Side-chain substitutions in a minibinder against Paenibacillus thioredoxin

Target, thioredoxin from Paenibacillus: MKRNLLIFGLALALAGLALFQHDRIDRNSSVYAAGRQELKVASPVPAFTLKGLDGGEYKVGGARDKPLMVNFWASWCGPCREEAPALKQVYDRYKGQFDLYAVNVTRGDELEAVKRFVNQAQFSFPVLLDTSGEAADAYRLLFVPTSFLIDRQGRLKEVIHVLPPDQLEDKIKRLIAS

Starting binder: MEEEFRRFMDFLMRMRRKFRRRGKKGAASLVEALYELMMLLYQMLMSTPSPRERRKIERFMRQLMRQYKKMFKKLAA

Here is the predicted structure of the unmutated complex.
Amino acid sequence: MKRNLLIFGLALALAGLALFQHDRIDRNSSVYAAGRQELKVASPVPAFTLKGLDGGEYKVGGARDKPLMVNFWASWCGPCREEAPALKQVYDRYKGQFDLYAVNVTRGDELEAVKRFVNQAQFSFPVLLDTSGEAADAYRLLFVPTSFLIDRQGRLKEVIHVLPPDQLEDKIKRLIAS
Amino acid sequence: MEEEFRRFMDFLMRMRRKFRRRGKKGAASLVEALYELMMLLYQMLMSTPSPRERRKIERFMRQLMRQYKKMFKKLAA
Repeated sequence: MKRNLLIFGLALALAGLALFQHDRIDRNSSVYAAGRQELKVASPVPAFTLKGLDGGEYKVGGARDKPLMVNFWASWCGPCREEAPALKQVYDRYKGQFDLYAVNVTRGDELEAVKRFVNQAQFSFPVLLDTSGEAADAYRLLFVPTSFLIDRQGRLKEVIHVLPPDQLEDKIKRLIAS
Repeated sequence: MEEEFRRFMDFLMRMRRKFRRRGKKGAASLVEALYELMMLLYQMLMSTPSPRERRKIERFMRQLMRQYKKMFKKLAA
């Protein structure tokens, strides 16, 4: 017990330092996520099919009419709540030119909390329920929130995390133009 | 380290839901806090160019993963 408290206290201090430097964090996300066998930049993304909150079925994988952003999230995730307004804004602005599937990691979440989050955030894009964790496992998800930007050929273009709204918009514009 | 980290983060998600179902809100909140801490540590690791400093961060992360895995398993038993 004493050891856990000391380790936790030190971890909080280091996390505080990291948050203080957060605006200077510059990450190369392609190495970060793409080092696994199934998720390399420019390679086909793993396919899956999930039910949405709306009762529809949604398929990822293979060629599409529009590029796709797959966003993995959880209702209890603070950074997910922080990014939600920017996701809604960019989707509302560029809908028709790309699709956005918000994949809830349901095996680590509660359906009623998910519904409340979606209602409060007023999401206008499909919310998919990864109840078994199959999609998270196939994408070798490290943490939430994480988004996978997928081109019209079903190939991975980039993996991103929380970004300032302007940077997120730039990423979406590049995805659309690709 | 990446596969080890991925498995631990998934373990935290499963423990969080388990504690919520059992009404153990305090334990669930601790899991949520640790989840965010581990995410920040991993992002720090990936943005650290020095191999020496990376090894220090990795060692600290492994200590956290080992200790809290044991603790949460006991609390969930």

Every structure and outcome here was computed, and none was measured in an experiment.

1. My read on the binder mutant R6->W/D10->Y/R17->N/L40->V was a large predicted loss in affinity against the starting design, which remained the reference. In helix 1, D10 had formed a salt bridge with target R107, and R17 had hydrogen-bonded to the backbone of target T106, R107 and D109. The shorter N17 hardly reached that loop, and V40 in helix 2 lost target L19. The binder shifted, with W6 against target L142, F143 and H161 and Y10 hydrogen-bonded to target R36.

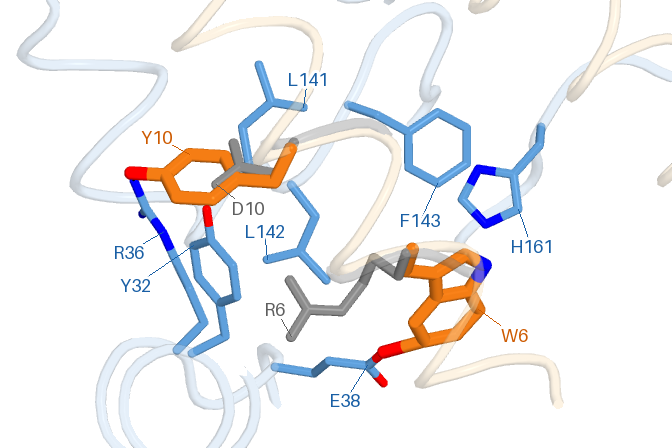
R6->W and D10->Y near target R36, L142, F143 and H161, with the old binder laid onto the new pose (old side chains gray, new ones orange, target residues blue). In every panel, a dashed line is a polar contact in that particular model; only those that persist from model to model count as bonds in the text.

2. Modelling R17->K/M39->R suggested better binding, and this mutant became the reference. K17 kept the backbone hydrogen bonds to target T106 and D109, so a long, positive donor still seemed to suit that loop. R39 in helix 2 lay against target F143, as methionine had. Arginine can pair favorably with an aromatic ring, but neither substitution was tested alone.

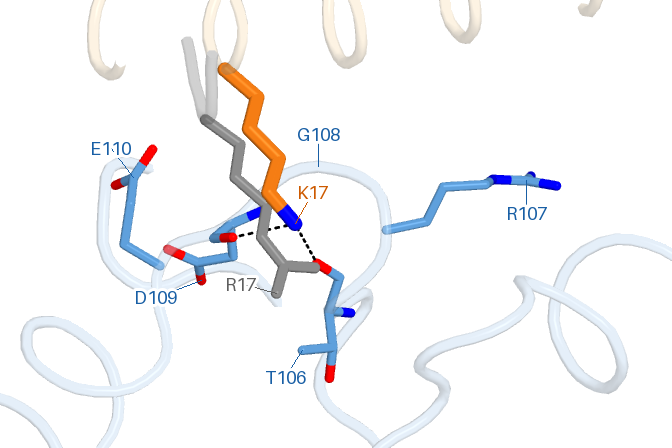
R17->K beside the target loop from T106 to E110.

3. With E2->R/D10->I/Q43->L/M46->D, the complex was predicted to be more stable, and all four were carried into the new reference. R2 added a hydrogen bond to the backbone of target R36 and contacts with Q37 and E38. In helix 2, D46 formed a salt bridge and a backbone hydrogen bond with the same R36, which methionine had only grazed. I10 traded its salt bridge with target R107 for packing, and L43 gave target F143 a nonpolar neighbor. Binder R6 also gained a salt bridge with target D137. The credit could not be divided.

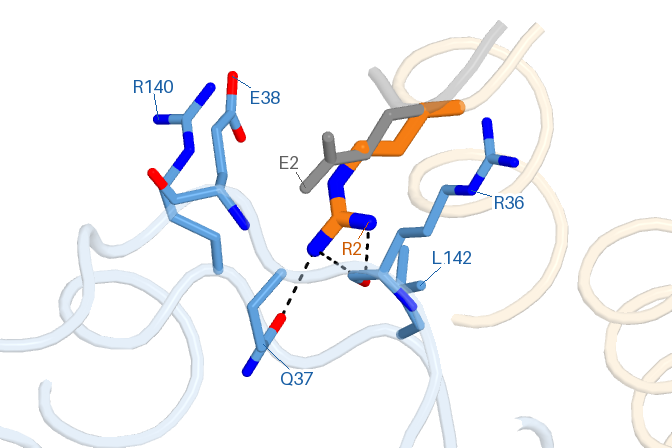
E2->R near target R36, Q37, E38 and L142.

4. Predicted binding strength for R6->Y/M13->F/D46->V/Y68->M was far lower than for the reference. Y6 still rested on target R140, L141 and L142 but lost the salt bridge to D137. V46 gave up target R36 for Y32, and M68 in helix 3 kept little of tyrosine's contact with target F8. F13 touched the same target residues as methionine (W76, V105, G108 and V144), leaving the lost charge pairs as plausible causes.

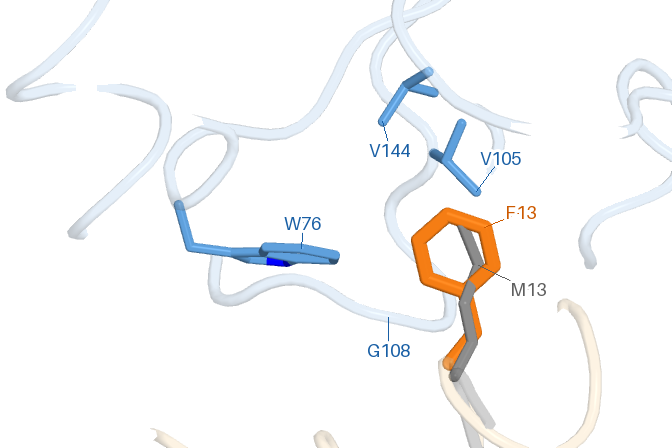
M13->F among target W76, V105, G108 and V144.

5. Predicted affinity for R2->F/F5->W/L41->I/Y68->I went down. F2 kept target E38 and L142 but could not supply arginine's hydrogen bond. F5 had packed against target L142 and F143, whereas the bulkier W5 only brushed L142, perhaps because it fitted poorly. I68 lost target F8, and position 41 made little contact either way.

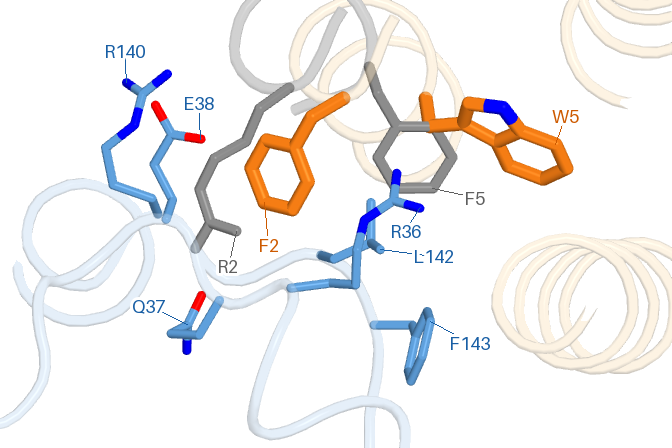
R2->F and F5->W near target R36, E38, L142 and F143.

6. For A33->M/L34->I/D46->E/P49->G, my read was no real difference in predicted affinity, so the reference stayed. M33 picked up target F8, while position 34 and loop position 49 had no lasting target contact before or after. E46 kept its charge but largely let go of target R36. Either the aspartate's bonds were dispensable or the new packing offset their loss.

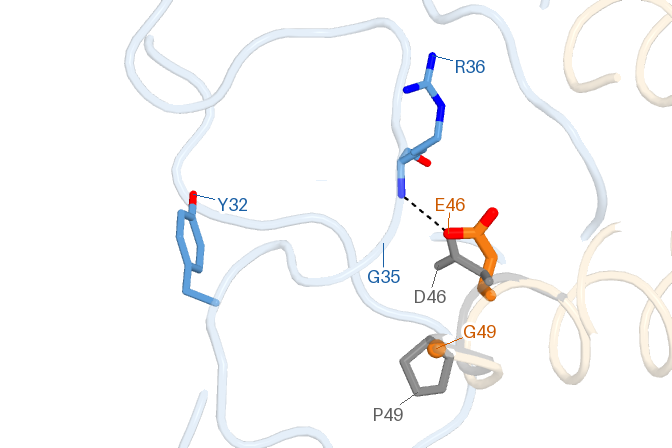
D46->E and P49->G, with target Y32, G35 and R36.

7. Modelling L30->E/L34->V suggested unchanged binding. Both sat in helix 2, where L30 had leaned on target F8 and L34 had made no steady contact. Neither new side chain engaged the target, so the L30 contact appeared to matter little.

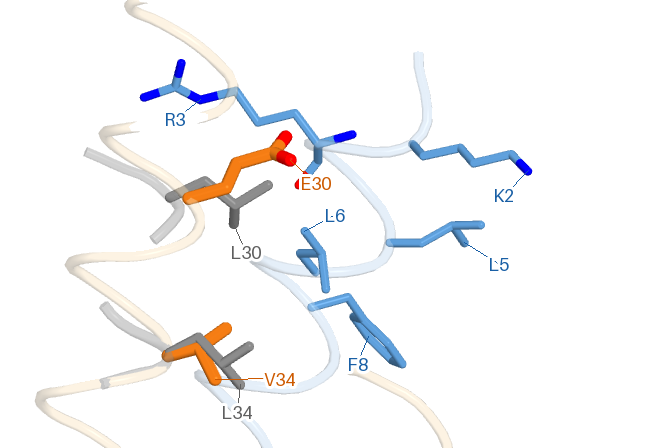
L30->E and L34->V, with target K2, R3, L5, L6 and F8.

8. With R6->H/Y42->L, the modelled complex was less stable than the reference. H6 hydrogen-bonded to the backbone of target L141 but lost arginine's salt bridge to D137 and its packing along R140 to L142. L42 in helix 2 kept target F143 and lost L142. Both substitutions thinned the cover over that loop, a likely reason for the drop.

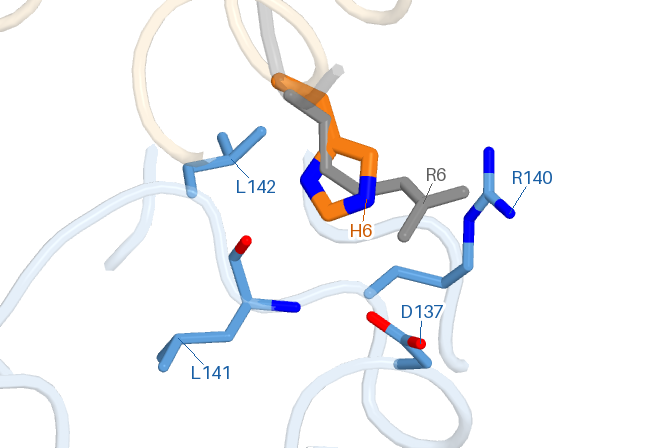
R6->H near target D137, R140, L141 and L142.

9. Computed binding strength for R20->K/M44->L seemed level with the reference, and neither substitution was kept. K20 in helix 1 had less contact with target E110 than arginine did. Position 44 in helix 2 went from grazing target A18 to grazing F20, Q21 and R24. Both looked like peripheral positions that tolerated a similar side chain.

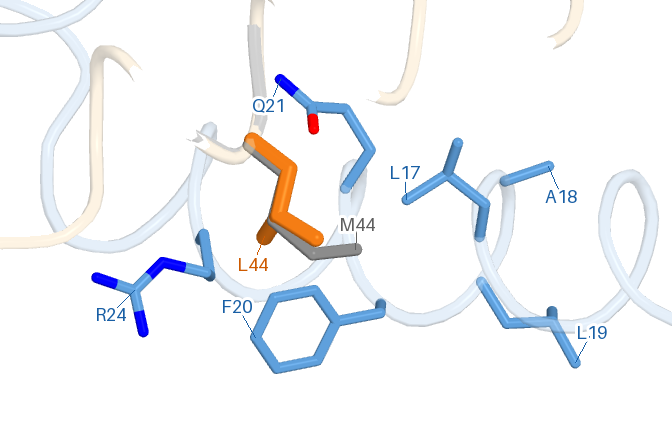
M44->L beside target A18, F20, Q21 and R24.

10. Predicted affinity for R16->P/Y35->A/Y42->R/Y68->K fell sharply. The mutant could not be placed reliably on the target, so its contacts were unknown. In the reference, R16 had packed against target W76 and paired with E110, while Y35 had touched target W76, F143 and V144 and hydrogen-bonded to the V144 backbone. Proline probably disturbed helix 1, and alanine could replace none of that tyrosine's reach. The rings facing target L142 and F143 (Y42) and F8 (Y68) went too.

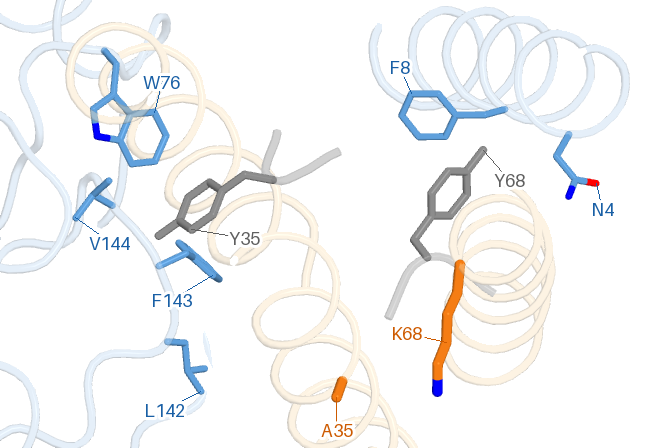
Y35->A and Y68->K with target F8, W76, F143 and V144, the mutant laid onto the earlier design's pose.

11. My read on R20->K/E32->Q/R39->Y/R54->E was a predicted loss in affinity, which the contacts did not readily explain. Q32 stayed on target W76 and added a backbone hydrogen bond, Y39 kept target P79 and F143, and E54 in helix 3 removed a positive charge from near target R36. K20 again loosened from target E110, but that had been tolerated in mutant 9.

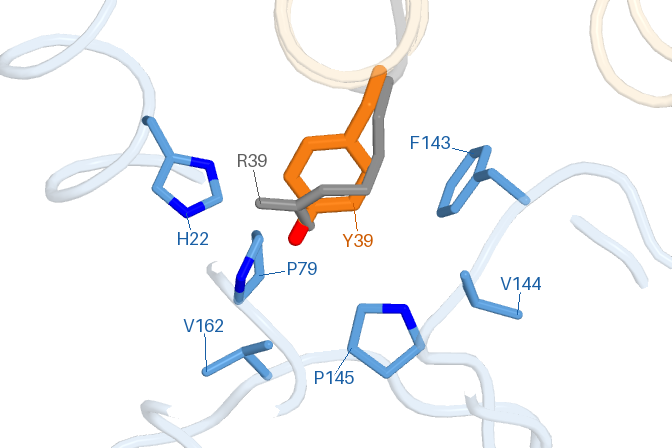
R39->Y near target P79, F143, V144 and P145.

12. Modelling F5->V/P49->G suggested binding much like that of the reference, which stayed. V5 kept target L142 and lost F143, and G49 again made no steady contact. A smaller hydrophobic side chain apparently sufficed at position 5.

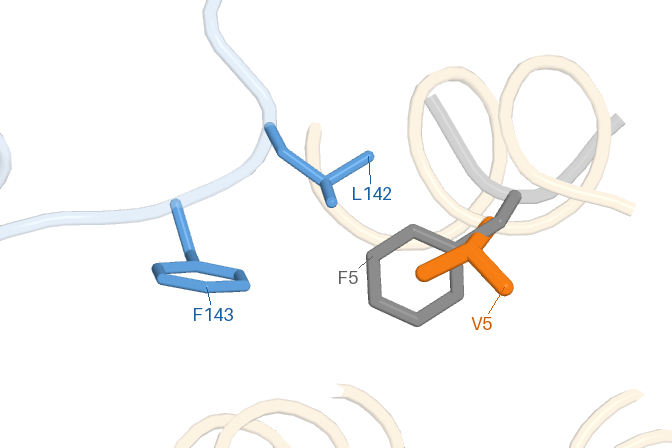
F5->V beside target L142 and F143.

13. With R2->A/R16->K/E32->W/E36->L, the complex was predicted to be far less stable. A2 kept only target E38, and K16 stayed on target W76 but lost the salt bridge to E110. W32 spread from target W76 onto C77 and P79, while L36 left P79 for target H22. The broken charge pair, or replacing two acids with hydrophobic residues beside W76 and P79, may have been responsible.

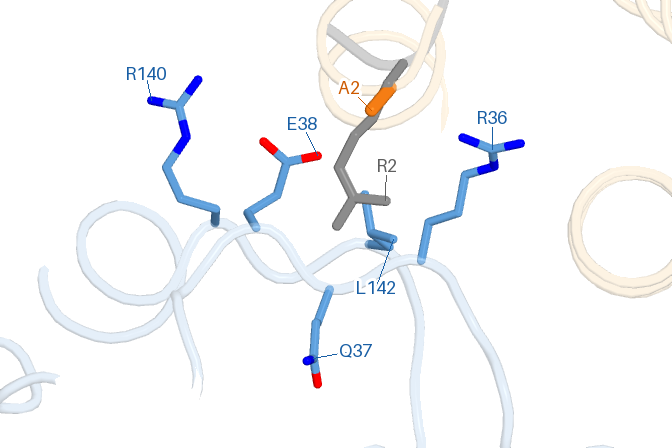
R2->A near target R36, Q37, E38 and L142.

14. Predicted binding strength for R2->A/L30->E was about level with the reference, and neither was carried forward. A2 lost the hydrogen bond to target R36 and only brushed E38 and L142, while E30 swapped target F8 for M1. Since L30->E had also been tolerated in mutant 7, R2 looked dispensable, which pointed to the other substitutions for the drop in mutant 13.

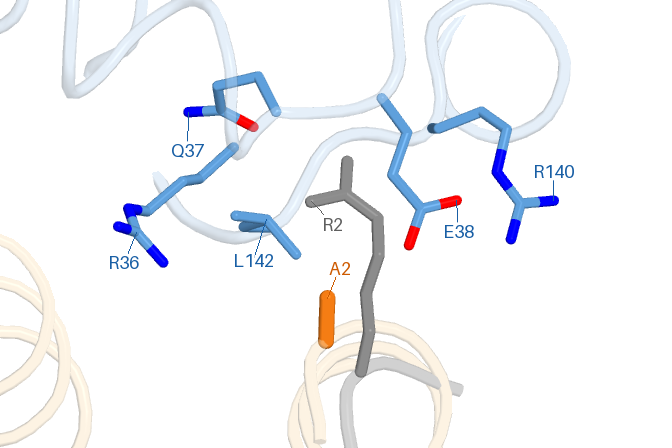
R2->A with target R36, E38, R140 and L142.

15. Predicted affinity for E3->Y/R6->E/R16->K/R54->A went down steeply. Y3 lost glutamate's salt bridge to target R140. E6 formed one with R140 instead, but put a negative charge beside target D137, formerly arginine's partner, and lost L141 and L142. K16 again failed to pair with target E110, and A54 had no steady contact. The disrupted charge pattern along helix 1 was the likeliest cause.

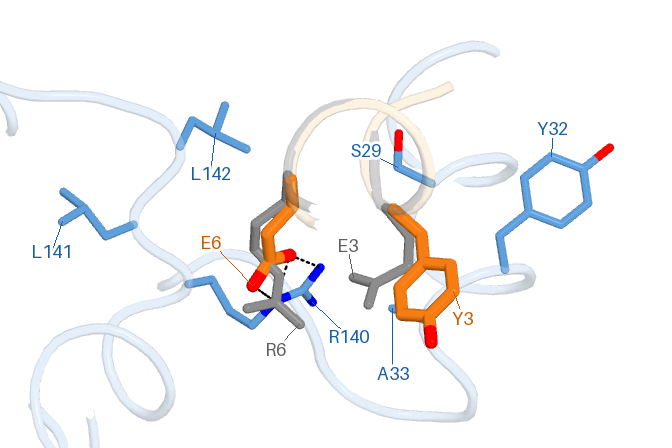
E3->Y and R6->E near target R140, L141 and L142, with the old binder laid onto the new pose.

The best design was mutant 3, carrying E2->R/D10->I/R17->K/M39->R/Q43->L/M46->D. It was predicted to bind better than the starting design, with a confidently modelled interface.

Final binder: MREEFRRFMIFLMRMRKKFRRRGKKGAASLVEALYELMRLLYLMLDSTPSPRERRKIERFMRQLMRQYKKMFKKLAA

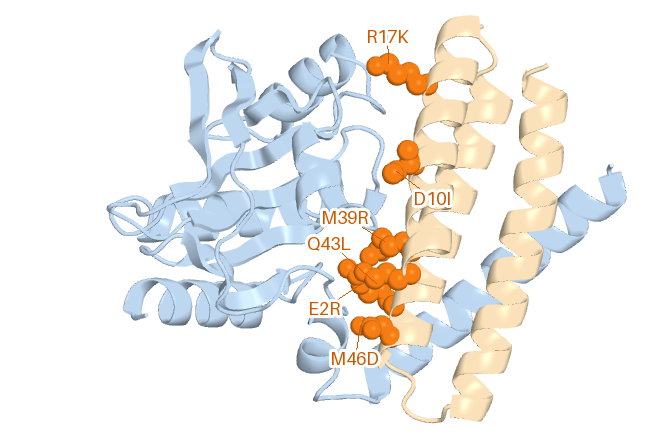
The final complex, with the target pale blue, the binder pale orange and side chains that differ from the start as orange spheres.

The predictions favored a binder that covered the target's W76 and L142 to V144 patch with hydrophobic and aromatic side chains, here M13, Y35, Y42 and L43, with the long R39 against target F143. Around that patch they favored arginine at binder position 6 for target D137, arginine at 16 for target W76 and E110, and lysine or arginine at 17 for the backbone of target T106 and D109. Binder E3 and D46 complemented target R140 and R36, although the D46 salt bridge was not clearly required. Positions 2, 5, 20, 30, 34, 44 and 49 each tolerated some change.

The main things to avoid were replacing R6, R16, Y42 or Y68, since every mutant that did so had lower predicted affinity, along with stripping Y35 or putting proline into helix 1. All of those changes came with other substitutions, so their individual costs remain inferred.